The target was toxin HicA from Alphaproteobacteria: MVKPAKLYQQLLASRAGVISFRDFVRLLEAFGFVHDRTIGSHRQYVHPKVPRSLPVQPTGKDAKRYQVRELLDIVEAYGLHIEK

The starting antibody Fv, numbered sequentially along each chain, was: VH: QVQLQESGPGLVKPSQTLSLTCSFSGFSLSDDTLAVGWIRQPSGKGLEWLAHIDSDDIKHYNPSLKSRLTISKDTSKNQVSLKITSVTAADTAVYFCARTSIRLQAIDSWGQGTLVTVSS VL: DIQMTQSTSSLSASVGDRVTITCRASQSIRNYINWYQQKPGKAVKLLIYWNTELHSGVPSRFSGSGSGTDYTLTISSLQQEDFATYFCQQVYSDPPTFGQGTKLEIK

The predicted pose of the binder on its target:
Amino acid sequence: MVKPAKLYQQLLASRAGVISFRDFVRLLEAFGFVHDRTIGSHRQYVHPKVPRSLPVQPTGKDAKRYQVRELLDIVEAYGLHIEK
Amino acid sequence: QVQLQESGPGLVKPSQTLSLTCSFSGFSLSDDTLAVGWIRQPSGKGLEWLAHIDSDDIKHYNPSLKSRLTISKDTSKNQVSLKITSVTAADTAVYFCARTSIRLQAIDSWGQGTLVTVSS
Amino acid sequence: DIQMTQSTSSLSASVGDRVTITCRASQSIRNYINWYQQKPGKAVKLLIYWNTELHSGVPSRFSGSGSGTDYTLTISSLQQEDFATYFCQQVYSDPPTFGQGTKLEIK
């Protein structure tokens, strides 16, 4: 499995890049997001530095592009880093 | 120019199935940040959320009503439909089509509503 | 289900007044509350989402505040067009539920 730091660098190099849902969740968790609650089909992931939850819809394949873009934007806006 | 328009039968007899259609314009359910669904308001009462459906055909129902509800969509026609089985007088209400922004977690556009009366 | 209670069903105020409408949740909803405006024969409008965020095109005289279980919609200077019924909605837990509404009547 590709390590989260490498996943992140790959996404930065290509913001149109495709990532599996499993790897997207690993990346979320590496940045310090935790699953807080589920509303309908969307898991709500929270981070202490981020005011609103990030809704994430589980899929059996690739993560939705808008969700990947939202994570990258949030990481930049709030100065998040991978905690390992 | 987001618009949603409800279409329904007006009058339905008890025990029958109520069918509603929402036709919308100014957006498409191919947009995976949106869902379209239904809210109702019985006369002189509050609003009750019923169901919505998203671009991936993922359906979400009010648990108290789930056994009687069926939501479906036709993305190419910009339509969403709701069926409510075994209606009673308690189902008399104004029915609203509503668009939910998944990112805002809010209903950002509503139709004007259509009255459905359940009466013999 | 989380119950949303708007203890005031109707209130009267004059143009120019500051008006507050309250909503109480049966448990903490951590700012996951929306406010809507309903006028007879018109489409319902979103005013405020996530407690304090003003929806596009909504006049700045509308604001939301509160935390935990207690939330407030404020109209800082009431206008003639603000005569309507106002609903809160929680979106913290399934199903999303609404308050019973507060009808604002202008004297």

All structures and binding effects here were predicted by computer rather than measured.

The first step, H:H60F in CDR-H2, was predicted to make binding about the same (H: and L: mark the heavy and light chains; unprefixed residues are the target's). Either ring rested against G40, and although L:Y32 added packing on S53, the parent sequence stayed as it was.

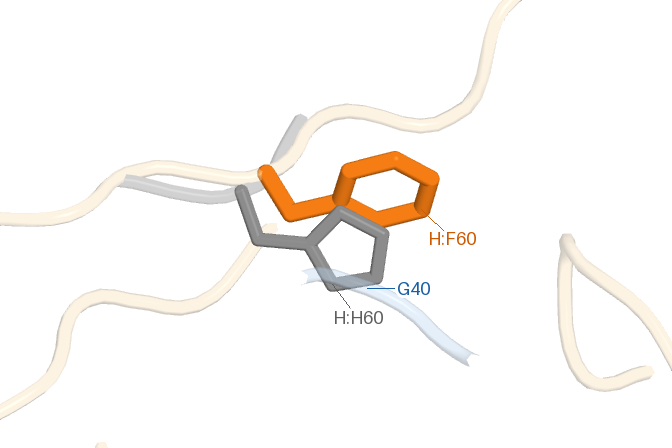
H:H60F beside target G40, with the old side chain gray, the new one orange and the target blue. In every panel, a dashed line is a polar contact in that particular model; the text follows the consensus of the predictions, so the two can differ.

With H:T33W, H:D54S and H:H60Y together, the antibody was expected to grip more loosely than the parent sequence. The original residues had packed on Y66, hydrogen-bonded to Q57 and touched G40, respectively. The mutant could not be placed reliably, so its contacts offered no explanation, and the set was dropped.

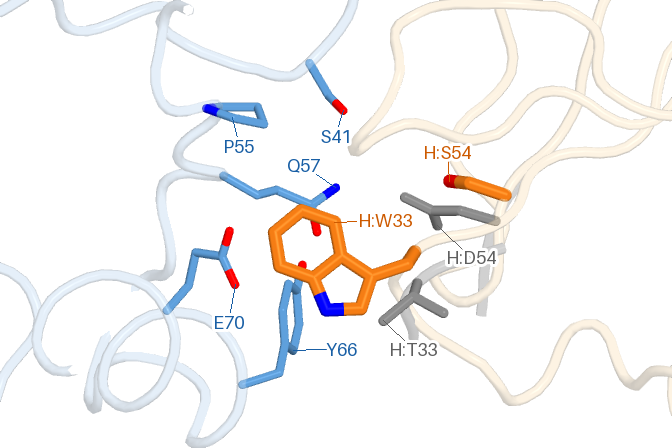
H:T33W and H:D54S with target S41, P55, Q57, Y66 and E70.

Next came H:D32E, L:R30K and L:W50Y, and the computed consequence was a gain in binding. In CDR-H1, H:E32 kept the Y66 contact but lost K64. In CDR-L1, L:R30 had formed a salt bridge with D36 while sitting near the like-charged R37; the lysine made no lasting contact. In CDR-L2, L:Y50 preserved the tryptophan's packing on P51 and R52 and added a hydrogen bond to the P51 backbone. H:H60 also picked up I39. Reduced repulsion or the new bond may have helped, but no mutation was tested alone. All three entered the parent sequence.

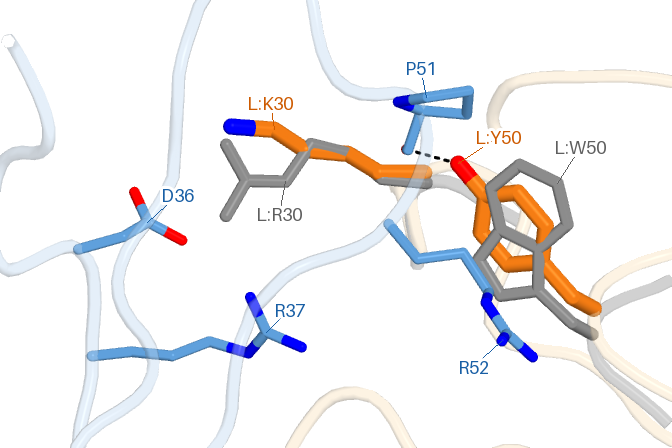
L:W50Y and L:R30K with target D36, R37, P51 and R52.

Carrying H:H60A, L:Y50R and L:V91Y, the modelled complex appeared less stable. H:A60 retained G40 but lost I39, which L:Y91 now contacted from CDR-L3. L:R50 gave up the packing and hydrogen bond at P51 and put a positive charge against R52, a plausible cost. H:R103 also lost its packing on E70. New links from H:H52 to G40 and L:K30 to D36 evidently did not compensate, and none of the mutations was kept.

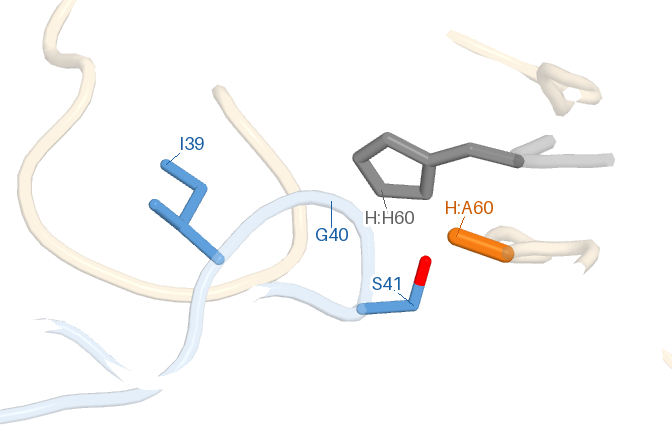
H:H60A with target I39, G40 and S41.

The next step modelled H:T33A, which appeared to leave binding essentially unaffected. Alanine still lay against Y66, suggesting that a small side chain sufficed, and H:E32 regained K64. Threonine stayed.

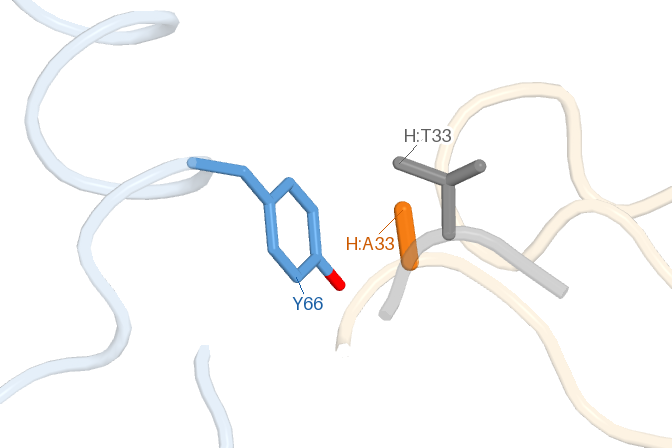
H:T33A beside target Y66.

With H:R103L in CDR-H3, the antibody was predicted to attach more firmly. Arginine had packed on Y66 and E70 and formed a salt bridge with the latter. Leucine lost the bridge but kept the packing, added P55 and made a backbone hydrogen bond to R52, while H:E32 touched K64 again. The proline and tyrosine rings probably suited a compact hydrophobic partner better than a long charged one. The mutation was carried forward.

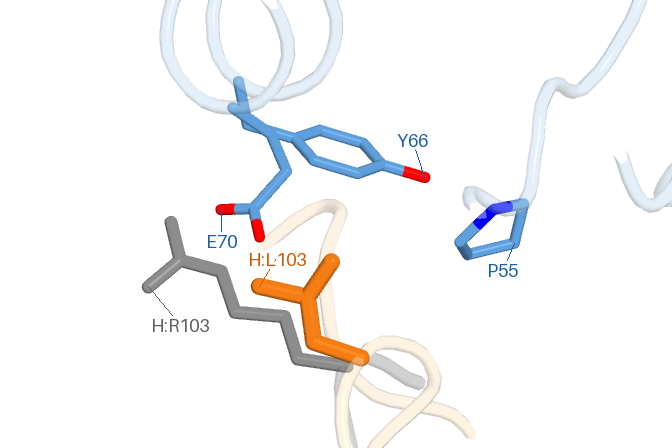
H:R103L among target P55, Y66 and E70.

According to the prediction, H:A35E in CDR-H1 made binding stronger. Alanine had made no consistent contact, and glutamate only grazed H42, so direct contacts explained little. The benefit may have been indirect, since H:H60 gained a hydrogen bond to the S41 backbone. H:E35 joined the parent sequence.

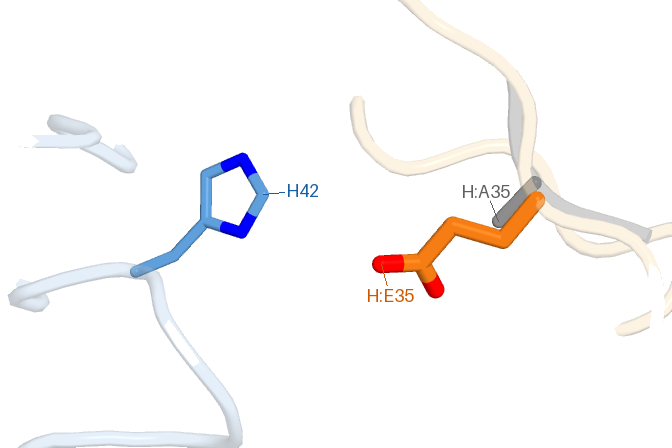
H:A35E near target H42.

When H:H60F was tried in this new background, the expected grip was about as tight as that of the parent sequence. Phenylalanine kept G40 and replaced the hydrogen bond to S41 with packing, apparently an even trade. Histidine was retained.

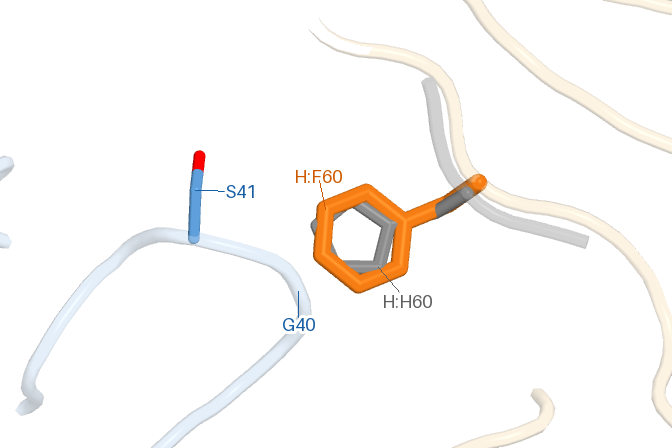
H:H60F with target G40 and S41.

For H:D54E in CDR-H2, the computed result was no real difference. The longer acid hydrogen-bonded to S41 as well as Q57, and H:E32 formed a salt bridge with K64. However, H:H60 lost its own bond to S41, perhaps offsetting those gains, and aspartate stayed.

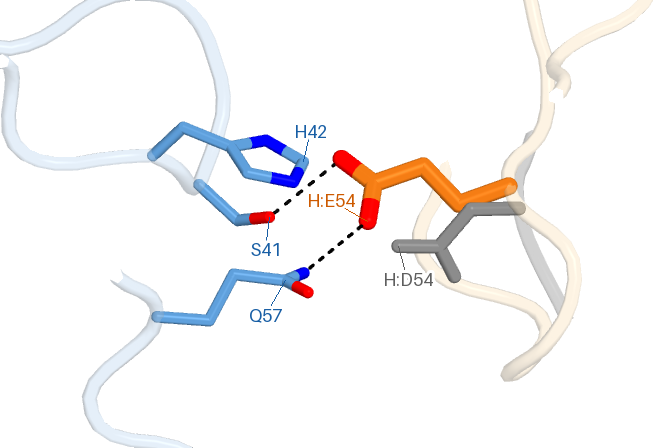
H:D54E with target S41, H42 and Q57.

With L:D94E in CDR-L3, the predicted complex looked less stable. Aspartate had packed against I39 and hydrogen-bonded to the G40 backbone, whereas glutamate hardly reached either. The charge was unchanged, so the extra methylene probably spoiled a close fit to this target loop. It was rejected.

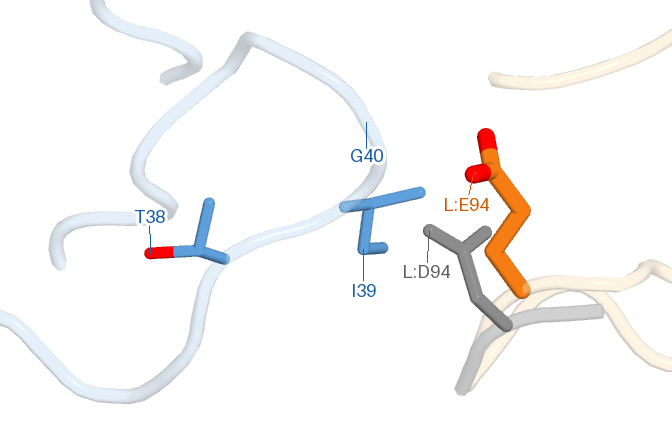
L:D94E with target T38, I39 and G40.

Modelling the neighbouring mutation L:S93M showed little effect on binding. Serine and methionine both merely brushed I39, so the added hydrophobic length found no apparent use and was not adopted.

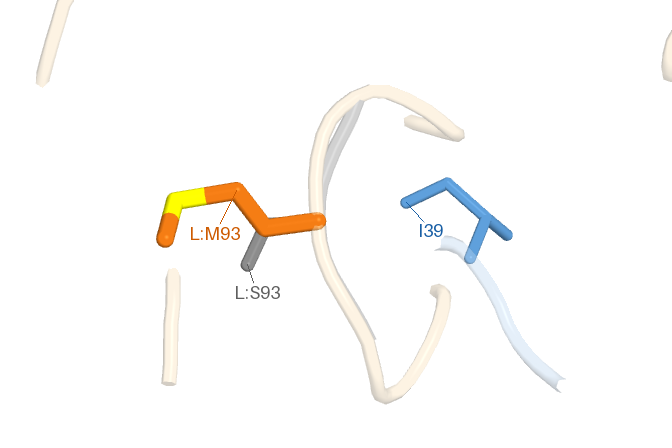
L:S93M near target I39.

Carrying H:T33S, the antibody was expected to attach more firmly. Both residues packed on Y66, so the contacts did not explain the gain. Since alanine had been neutral in an earlier background, one possibility is that losing the methyl group helped only when the hydroxyl remained. Serine became part of the parent sequence.

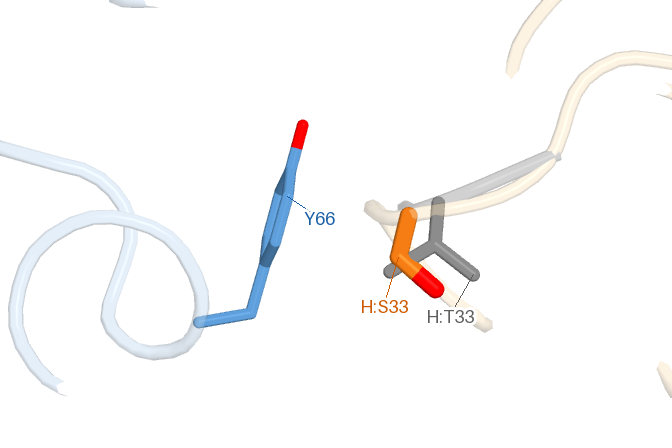
H:T33S beside target Y66.

The combination of H:D56Y, L:Y32Q and L:Y50Q was predicted to make binding far weaker. In CDR-H2, H:Y56 exchanged a salt bridge with K64 for packing on T59 and K64. In CDR-L1, L:Q32 lost the tyrosine's packing on R37 and its hydrogen bonds to S53. L:Q50 held R52 but released P51, and the bond from H:H60 to S41 disappeared. Glutamine can hydrogen-bond but lacks tyrosine's broad ring; still, the blame could not be assigned to one mutation. All were discarded.

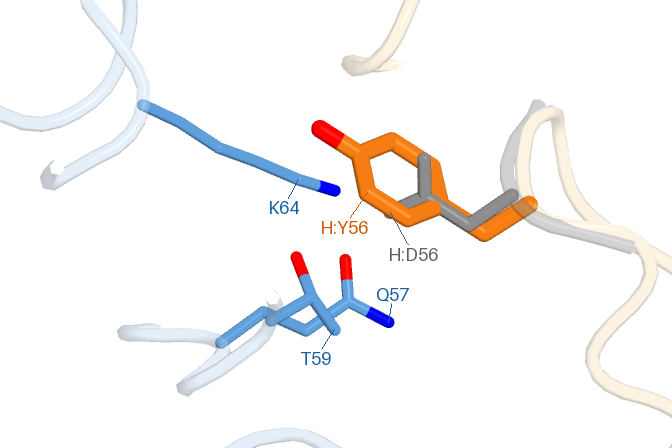
H:D56Y with target Q57, T59 and K64.

Once H:L103D, L:Y32R and L:S93N were made, the computed grip was far looser, and the set was dropped. No trustworthy binding pose emerged, leaving only the old contacts as clues. Aspartate would have put a negative charge where leucine met P55, Y66 and E70, and arginine a positive one where tyrosine met R37. Either could have been repelled, while L:S93 had been only marginally involved.

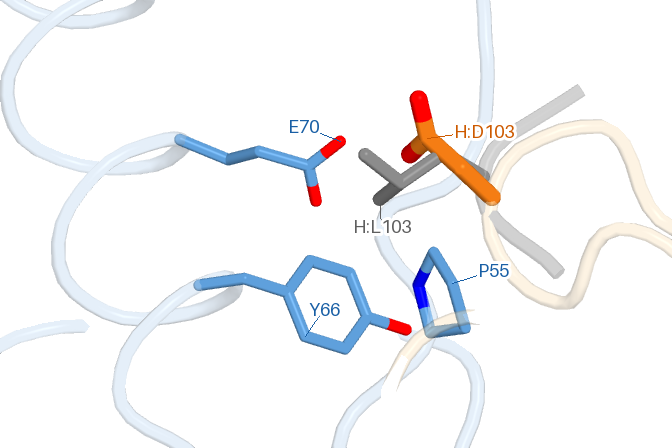
H:L103D with target P55, Y66 and E70.

With L:Y92W in CDR-L3, the modelled complex appeared about as stable as before. Both rings lay against R37, and the hydrogen bond to that residue came from the antibody backbone, so it could survive the swap. Tyrosine remained.

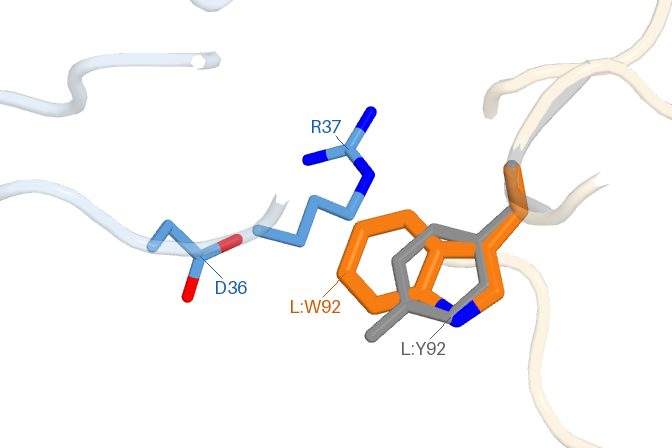
L:Y92W with target D36 and R37.

The following step modelled H:I102M in CDR-H3, which appeared to impair binding severely. Isoleucine had packed on H42 and P55; methionine kept H42 but contacted Y66 instead of P55. H:L103 lost P55 too, and H:I58 came away from S41. New polar contacts from H:E32 to the R65 backbone and H:D54 to K64 did not rescue it. The branched isoleucine probably helped seat the loop, and it was retained.

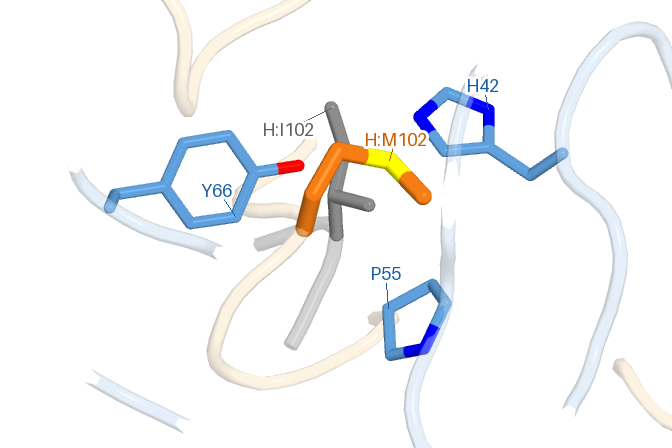
H:I102M among target H42, P55 and Y66.

Carrying L:V91D, the antibody was predicted to attach with roughly equal firmness. Neither residue did more than skim R37 and I39, and the acid formed no salt bridge with the arginine. The parent sequence was unchanged.

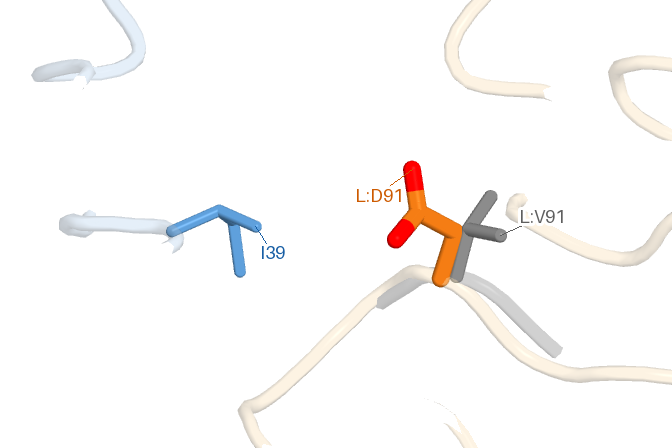
L:V91D near target I39.

The framework mutation L:Y49D left predicted binding much the same. Tyrosine had scarcely touched R52, whereas aspartate formed a salt bridge with it, and the H:L104 backbone added a hydrogen bond there. Losing the bond from H:H60 to S41, or the cost of stripping water from the charges, may have cancelled the benefit. It was not kept.

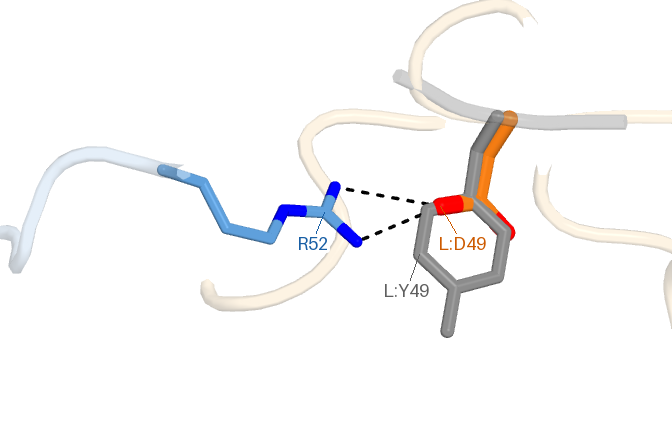
L:Y49D beside target R52.

The best design overall carried H:D32E, H:T33S, H:A35E, H:R103L, L:R30K and L:W50Y. It had a confidently modelled interface and was predicted to bind far better than the starting antibody: VH: QVQLQESGPGLVKPSQTLSLTCSFSGFSLSDESLEVGWIRQPSGKGLEWLAHIDSDDIKHYNPSLKSRLTISKDTSKNQVSLKITSVTAADTAVYFCARTSILLQAIDSWGQGTLVTVSS VL: DIQMTQSTSSLSASVGDRVTITCRASQSIKNYINWYQQKPGKAVKLLIYYNTELHSGVPSRFSGSGSGTDYTLTISSLQQEDFATYFCQQVYSDPPTFGQGTKLEIK

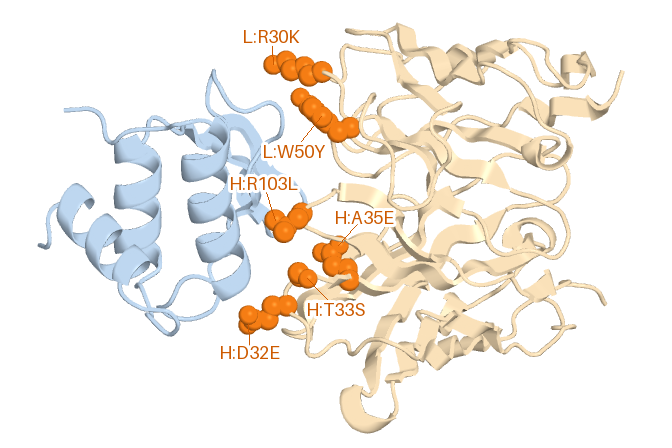
The whole final complex, with the target pale blue, the antibody pale orange and side chains that differ from the start as orange spheres.

For this target, the predictions favored branched hydrophobic residues in CDR-H3, with H:I102 against H42 and P55, and H:L103 against P55, Y66 and E70. They also favored serine at H:33 beside Y66, glutamate at H:35, and the short L:D94 at the I39 and G40 turn. The best design used L:Y32 and L:Y50 to combine packing with hydrogen bonds to the target backbone, and H:D56 to pair with K64, though these positions were only tested in combinations. H:60 and L:92 each accepted another aromatic ring, and H:54 accepted either acid for its bond to Q57.

The predictions argued against methionine at H:102, glutamate at L:94 and, less certainly, replacing L:Y32 or L:Y50 with glutamine or arginine, or putting an acid at H:103. Fit seemed to matter more than extra charge pairs: adding a salt bridge at L:49 brought no predicted gain, while trading one for hydrophobic packing at H:103 did.